Student: The target is a HemN C-terminal domain-containing protein from Oscillospiraceae, possibly a single domain of it: MSLTMLEEKTCSVFDIINSYNGITIEELIDNLNSKYADSFFFNAHVTLDDLIETNVLIGRLKIDNGCIFITERGKQYLNTLK

The starting antibody Fv, with heavy (HC) and light (LC) chains each numbered sequentially, is: VH: QVQLQESGPGLVKPSETLSLTCTVSGGSIEGLYTSWGWIRQPPGKGLEWIGSIQYNGSTDYNPSLKSRVTISVDTSKNQFSLKMNSMTAADTAVYYCARLLIVPSDTIPGVLYVIVAYWGQGTLVTVSS VL: QSALTQPPSVSGAPGQRVAISCTGSSANIGAGNGVHWYQQLPRTAPKLLIYGNTGRASGVPDRFSGSQSGTSASLVITGLQPEDEADYFCQSTDSSLNALVFGTGTKVTVL

In silico complex, binder last:
């Protein structure tokens, strides 16, 4: 998988999170499945979990009461991908 | 949450081979843009990167150690391992396994950073006759 | 052996500001490869504190800040607290060695 593929997946996930004021992992999965209805994210729960966890670690996302939020650093990064 | 645990002998005789294994739990060793690394710290001293391996077997080694280091991965066991030949007293250190991440810059497109995101608890290896 | 240079120790009273320098070369910090910082509490593994010169890892208080200029970087701790007493290491990638390189380490003592 190329860096462009990771950037595309990250942009898609961050866009959805950015359009909510807090989203659960289940809501995020539902949004991804409705938007990308083929295998692009079919096995993405494991990969999606890893993407969320690493971006929380580095402060681009945060989790509060089971809801995922994009941070200002996450928005800054998202802008570099557009 | 990814967790890393070192296992192996704590005592090695001079000239013998160190063999350590790192077990990855709470996540798959087949993570994308991830390298699995070994880093050591002599008592009271600084950190030294030994080498890294990706799940496909691709390796990078510290040039100063490369002639005597082999890192391998076993995806079926979710483990990666270190072998270091010709151990001496200078190799006495705490050995950490680690997950390295390739992280794009927040601000500069195309720039990638390599960070050490997750560390094992470390295992002391003493080289003594 | 290429290592990033840090002062061996710095100290401050609670509430004060301390700064830790990290000096590298054109092959690592000066190449724009990023400077990352780790906190190592006594008898524990290091943990990520700052990545990409300035980015705080999750759970890291805003009294920790990082910067980079030229071939050098700095970690600043304001409002120094007793729990900040630890060893601090910078890290970058060296393009000429194709290797990760760590700083020599700085012990922060809270007086």
């Amino acid at each position: 998988m190329s860096l462009t593929m990771l950037e595309e997946k990250t942009c898609s996930v961050f866009d959805i999170i950015n359009s909510y004021n807090g989203i659960t992992i289940e809501e995020l999965i539902d949004n991804l499945n409705s938007k990308y209805a083929d295998s692009f994210f079919f096995n993405a729960h494991v990969t999606l979990d890893d993407l969320i966890e690493t971006n929380v670690l580095i402060g681009r996302l945060k989790i509060d009461n089971g809801c995922i939020f994009i941070t200002e650093r996450g928005k800054q990064y998202l802008n570099t991908l557009k | 949450q990814v967790q890393l645990q070192e296992s192996g002998p704590g005592l090695v005789k001079p000239s013998e081979t160190l063999s350590l294994t790192c077990t990855v739990s709470g996540g798959s060793i087949e993570g994308l843009y991830t390298s699995w690394g070994w880093i050591r710290q002599p008592p009271g001293k600084g950190l030294e990167w030994i080498g890294s391996i990706q799940y496909n077997g691709s390796t990078d080694y510290n040039p100063s150690l490369k002639s005597r280091v082999t890192i391998s991965v076993d995806t079926s066991k979710n483990q990666f391992s270190l072998k270091m030949n010709s151990m001496t007293a200078a190799d006495t250190a705490v050995y950490y396994c680690a997950r390295l991440l390739i992280v794009p810059s927040d601000t500069i497109p195309g720039v990638l950073y390599v960070i050490v995101a997750y560390w094992g608890q470390g295992t002391l290896v003493t080289v003594s006759s | 052996q290429s290592a990033l240079t840090q002062p061996p120790s710095v100290s401050g009273a609670p509430g004060q500001r301390v700064a830790i320098s990290c000096t590298g070369s054109s092959a690592n910090i000066g190449a724009g490869n990023g400077v990352h910082w780790y906190q190592q509490l006594p008898r524990t593994a290091p943990k990520l504190l700052i990545y990409g010169n300035t980015g705080r890892a999750s759970g890291v208080p805003d009294r920790f800040s990082g910067s980079q200029s030229g071939t050098s970087a700095s970690l600043v701790i304001t409002g120094l607290q007793p729990e900040d007493e630890a060893d601090y290491f910078c890290q970058s990638t060296d393009s000429s060695l194709n290797a990760l390189v760590f700083g020599t380490g700085t012990k922060v003592t809270v007086l």

Tutor: All structures and outcomes here are model predictions, untested by experiment.

Student: If the HC tyrosine 33 to phenylalanine variant were made, would it be expected to lose grip on the target?

Tutor: No, its predicted grip tightens. In CDR-H1, Tyr33 hydrogen bonds to the backbone of target Met1, Ser2 and Leu3. Phe33 gives up those bonds but still lies against target Ser2, Leu3 and Leu6, suggesting that the ring matters more than the hydroxyl. The replacement is kept.

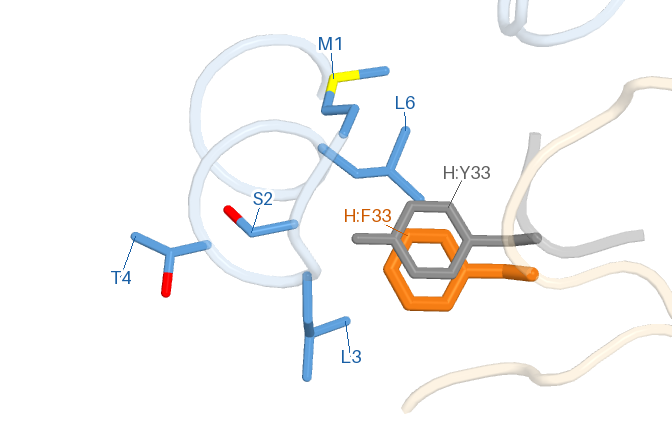
HC tyrosine 33 (gray) to phenylalanine (orange), with target Met1, Ser2, Leu3 and Leu6 in blue. The close-ups each come from a single predicted structure, whose polar contacts are dashed; the text follows the consensus of the predictions, so the two can differ.

Student: Is HC leucine 101 to phenylalanine predicted to strengthen or weaken binding?

Tutor: It is predicted to strengthen it. In CDR-H3, Leu101 meets only target Thr54, whereas Phe101 spans Glu53, Thr54 and Leu57, so the broader ring probably covers this helix better. The pose shifts, and HC Arg99 gains a salt bridge to target Glu53. This replacement also carries forward.

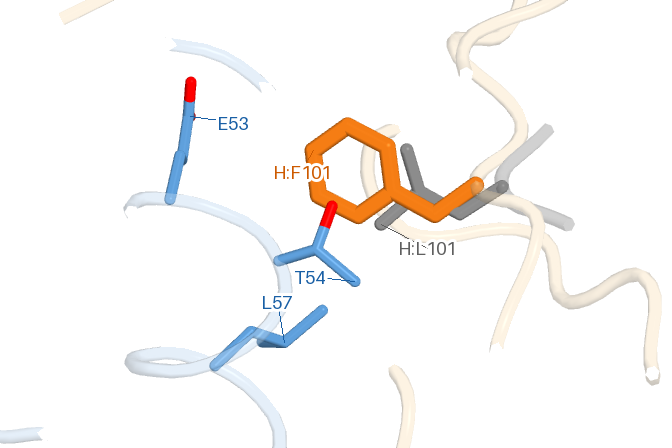
HC leucine 101 to phenylalanine near target Glu53, Thr54 and Leu57, with the old binder laid onto the new pose.

Student: Does HC threonine 34 to asparagine leave predicted affinity intact?

Tutor: No, predicted affinity drops. Thr34 in CDR-H1 hydrogen bonds to target Asp50, while Asn34 finds no lasting partner. HC Ser28 also leaves target Val46. These losses may together explain the drop in this setting. Thr34 stays.

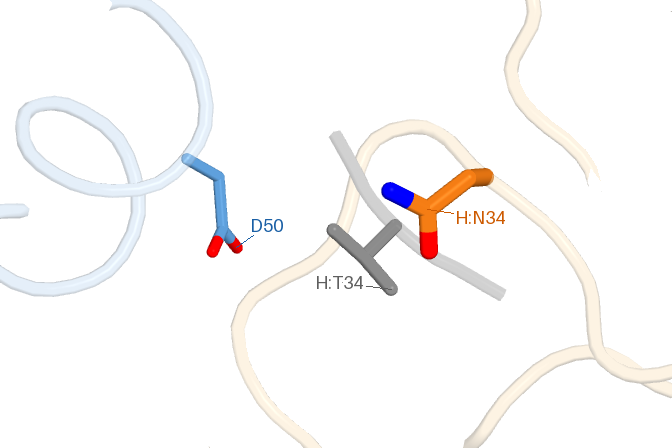
HC threonine 34 to asparagine, with target Asp50.

Student: Would HC glutamate 30 to leucine loosen the modelled grip?

Tutor: Yes, the modelled grip loosens. Glu30 in CDR-H1 only grazes target Asn43 and Val46, and Leu30 grazes Val46 alone. Such faint contacts don't explain the result, though leucine may be poorly suited to a spot offering so little burial. Glu30 stays.

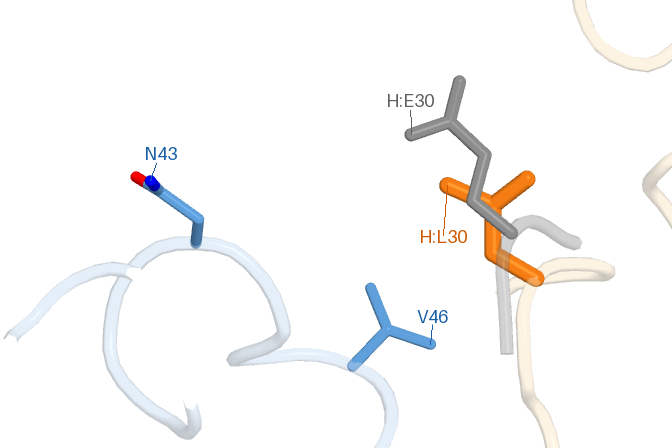
HC glutamate 30 to leucine, with target Asn43 and Val46.

Student: Is HC leucine 32 to phenylalanine, with HC proline 104 to threonine, predicted to strengthen or weaken binding?

Tutor: The pair is predicted to strengthen it. In CDR-H1, Phe32 keeps leucine's contact with target Thr47 and reaches Phe41. In CDR-H3, Thr104 keeps proline's contacts with target Leu6 and Glu7 and its backbone bond to Arg60, while its hydroxyl adds hydrogen bonds to target Arg60 and Tyr77. The aromatic contact, the new bonds or both could be responsible. Both replacements join the best design so far.

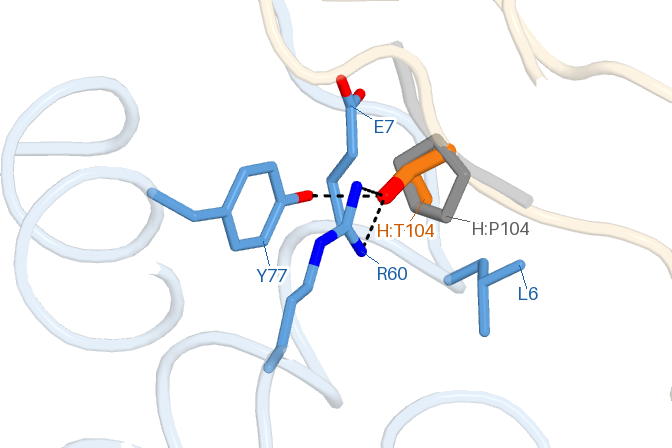
HC proline 104 to threonine, with target Leu6, Glu7, Arg60 and Tyr77.

Student: Does HC threonine 104 to tryptophan, with HC alanine 117 to tryptophan, leave computed affinity intact?

Tutor: No, computed affinity drops sharply. Trp104 leans on target Glu7 and Tyr77 but lacks threonine's side-chain hydrogen bonds. In CDR-H3, Ala117 only brushes target Leu57, while Trp117 presses against Leu57 and Ile58. The pose shifts and HC Phe33, Phe101 and Val103 lose contacts, perhaps because the added bulk unseats the loops. Neither is kept.

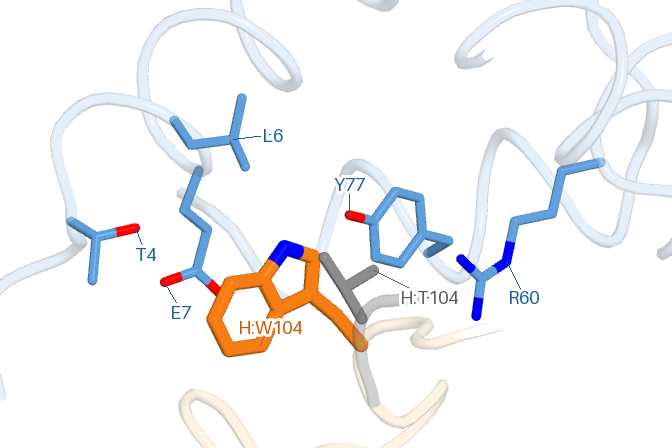
HC threonine 104 to tryptophan, with target Glu7, Arg60 and Tyr77.

Student: If HC threonine 34 to asparagine were made in the best design so far, would it be expected to lose grip?

Tutor: No, this time the predicted grip stays about the same. The hydrogen bond to target Asp50 fades to a light touch, while HC Asp106 gains a salt bridge to target Arg73, which may compensate. The cost of this replacement apparently depends on its surroundings. Thr34 remains.

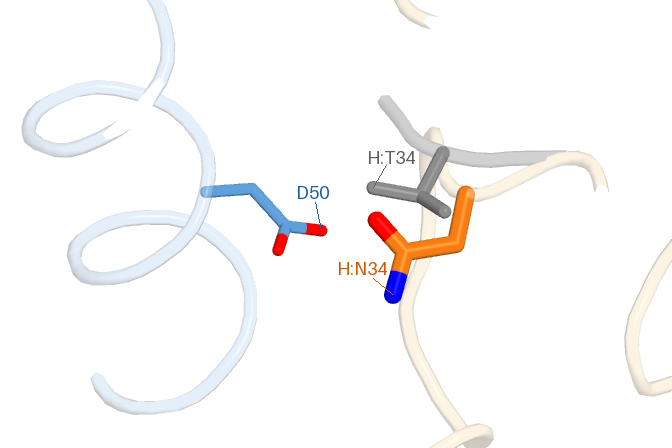
HC threonine 34 to asparagine, beside target Asp50.

Student: Is HC valine 111 to alanine, with HC alanine 117 to tryptophan, predicted to strengthen or weaken binding?

Tutor: It is predicted to weaken it. In CDR-H3, Ala111 loses valine's faint contact with target Glu7. Trp117 settles against target Leu57, but LC Leu48 loses its own contact there. Both variants containing Trp117 fall behind, which hints at crowding, although neither isolates it. The pair is dropped.

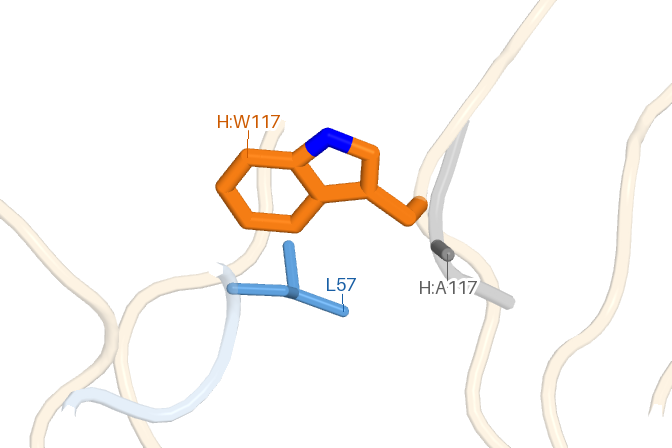
HC alanine 117 to tryptophan, with target Leu57.

Student: Does HC threonine 34 to asparagine, with HC leucine 112 to isoleucine, leave predicted affinity intact?

Tutor: Yes, predicted affinity is essentially intact. Here Asn34 bonds to target Asp50 through both backbone and side chain. In CDR-H3, Leu112 rests on target Thr4 and Leu6, whereas Ile112 merely skims Thr4. The effects may cancel or simply be small, and neither replacement is adopted.

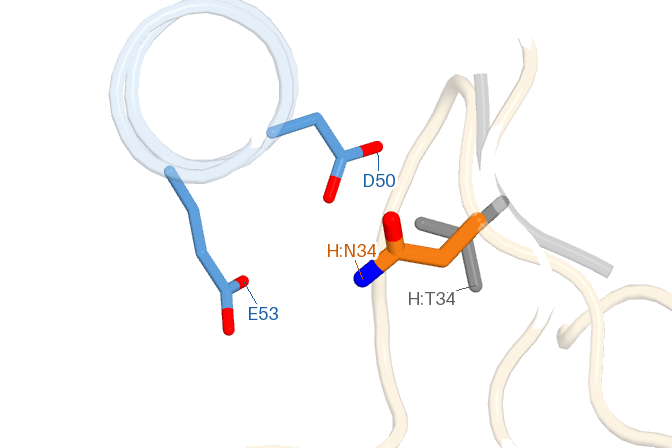
HC threonine 34 to asparagine, with target Asp50 and Glu53.

Student: Would HC phenylalanine 32 to isoleucine loosen the modelled grip?

Tutor: No, the modelled grip is about the same. Ile32 holds target Thr47 but loses Phe41, while HC Ser28 regains target Val46. The aromatic contact therefore seems dispensable, though Phe32 stays.

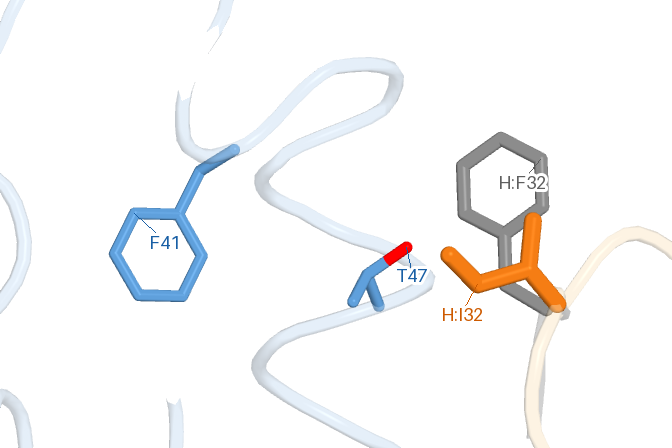
HC phenylalanine 32 to isoleucine, with target Phe41 and Thr47.

Student: Is HC isoleucine 102 to threonine, with HC serine 105 to aspartate, predicted to strengthen or weaken binding?

Tutor: Neither; predicted binding hardly changes. Both sit in CDR-H3. Thr102 meets target Leu6 as isoleucine does. Asp105, like serine, stays at the fringe of target Arg60 and Tyr77, so its charge yields no salt bridge. The pair is set aside.

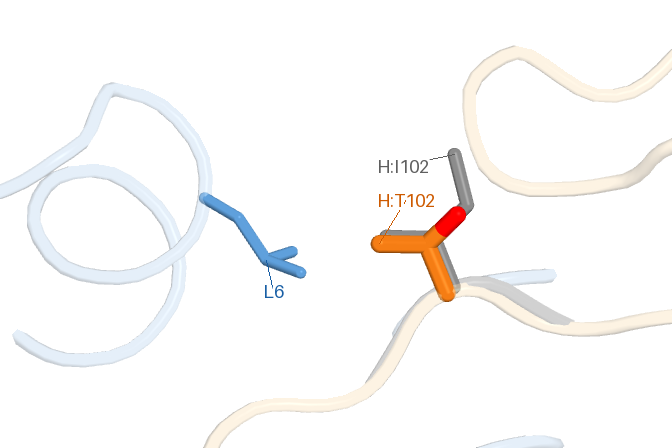
HC isoleucine 102 to threonine, with target Leu6.

Student: Does HC phenylalanine 101 to leucine, with HC glycine 110 to proline, leave computed affinity intact?

Tutor: No, computed affinity falls steeply. Leu101 keeps target Thr54 but gives up Glu53 and Leu57, undoing an earlier gain. In CDR-H3, Gly110 makes a backbone hydrogen bond to target Glu7; proline, rigid and without an amide hydrogen, meets target Leu3 instead. HC Phe33 and Thr34 also lose target Asp50. Both replacements may contribute, and neither is kept.

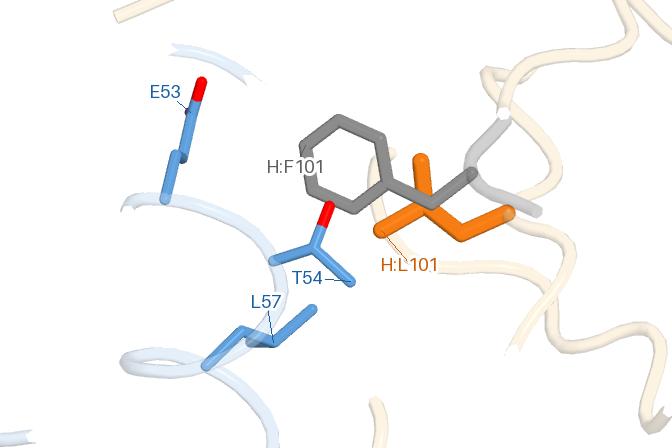
HC phenylalanine 101 to leucine, with target Glu53, Thr54 and Leu57.

Student: If the HC valine 103 to isoleucine variant were made, would it be expected to lose grip?

Tutor: No, its expected grip is much the same. This CDR-H3 residue trades target Thr54 for Ile58. LC Tyr51 gains a hydrogen bond to the backbone of target Ile58, but HC Phe33 and Leu112 lose contacts. It looks like an even exchange, and Val103 stays.

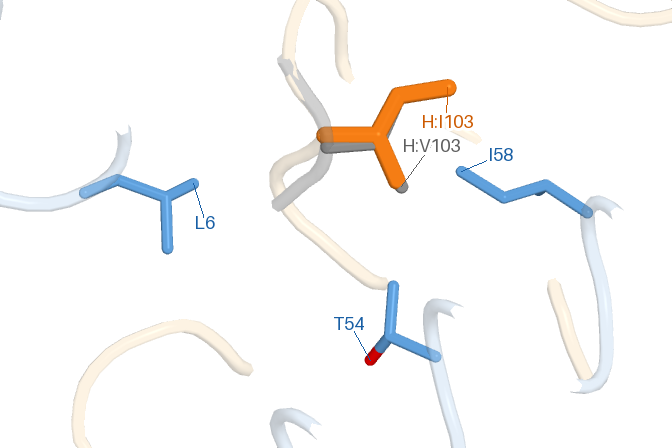
HC valine 103 to isoleucine, with target Leu6, Thr54 and Ile58.

Student: Is HC glycine 31 to glutamate, with HC phenylalanine 101 to tryptophan, predicted to strengthen or weaken binding?

Tutor: It is predicted to weaken it greatly. Gly31 in CDR-H1 scarcely reaches target Val46 and Asp50, whereas Glu31 puts a negative charge against that aspartate. Trp101 covers the same residues as phenylalanine, and HC Phe32 and Phe33 lose target Thr47. Repulsion is a plausible cause, but the larger ring could share the blame. Both are dropped.

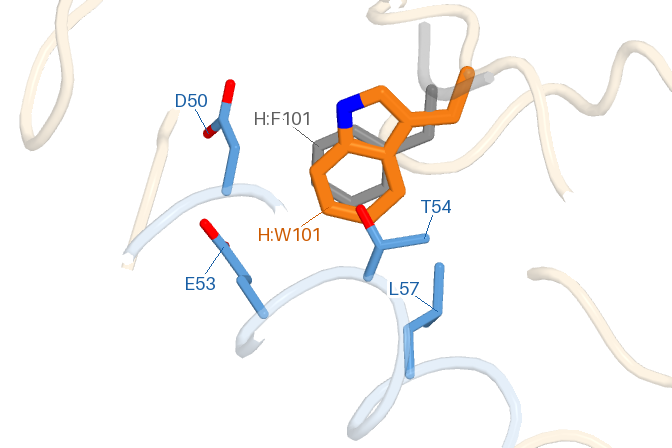
HC phenylalanine 101 to tryptophan, with target Asp50, Glu53, Thr54 and Leu57.

Student: Does HC valine 111 to isoleucine leave predicted affinity intact?

Tutor: Yes, predicted affinity is about unchanged. Either side chain only brushes target Glu7, so the extra carbon seems to have nothing to engage. Val111 stays.

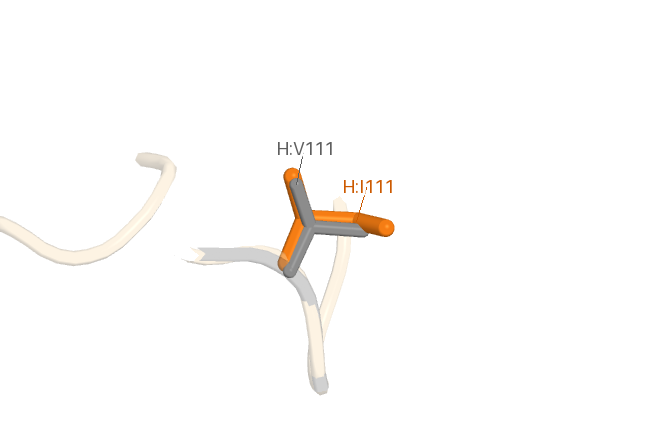
HC valine 111 to isoleucine, with no target residue near enough to draw.

Student: Which design is best overall?

Tutor: The one combining HC leucine 32 to phenylalanine, tyrosine 33 to phenylalanine, leucine 101 to phenylalanine and proline 104 to threonine. It is predicted to bind far better than the start, with a confidently modelled interface: VH: QVQLQESGPGLVKPSETLSLTCTVSGGSIEGFFTSWGWIRQPPGKGLEWIGSIQYNGSTDYNPSLKSRVTISVDTSKNQFSLKMNSMTAADTAVYYCARLFIVTSDTIPGVLYVIVAYWGQGTLVTVSS VL: QSALTQPPSVSGAPGQRVAISCTGSSANIGAGNGVHWYQQLPRTAPKLLIYGNTGRASGVPDRFSGSQSGTSASLVITGLQPEDEADYFCQSTDSSLNALVFGTGTKVTVL

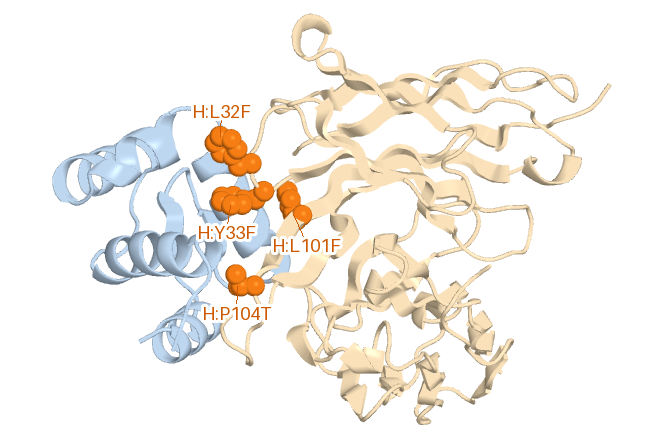
The final complex, with the target pale blue, the binder pale orange and the changed side chains as orange spheres.

Student: What does this target want from a binder?

Tutor: The predictions favor phenylalanine at HC 101 across target Glu53, Thr54 and Leu57, and at HC 33 against target Leu6, Thr47 and Asp50. HC 32 accepts phenylalanine or isoleucine beside target Thr47. A small hydroxyl-bearing residue at HC 104 appears to suit target Arg60 and Tyr77, though its benefit is never isolated.

Around these, the modelled interface pairs opposite charges: HC Arg99 with target Asp50 and Glu53, and HC Asp106 with target Arg60. HC Thr34 and Gly110 hydrogen bond to target Asp50 and Glu7 respectively, while LC Leu48 and Tyr51 cover target Leu57 and Ile58.

The predictions disfavor leucine at HC 30 and show no gain from asparagine at HC 34. From paired replacements only, they also caution against a negative charge at HC 31, proline at HC 110, and tryptophan at HC 101, 104 or 117.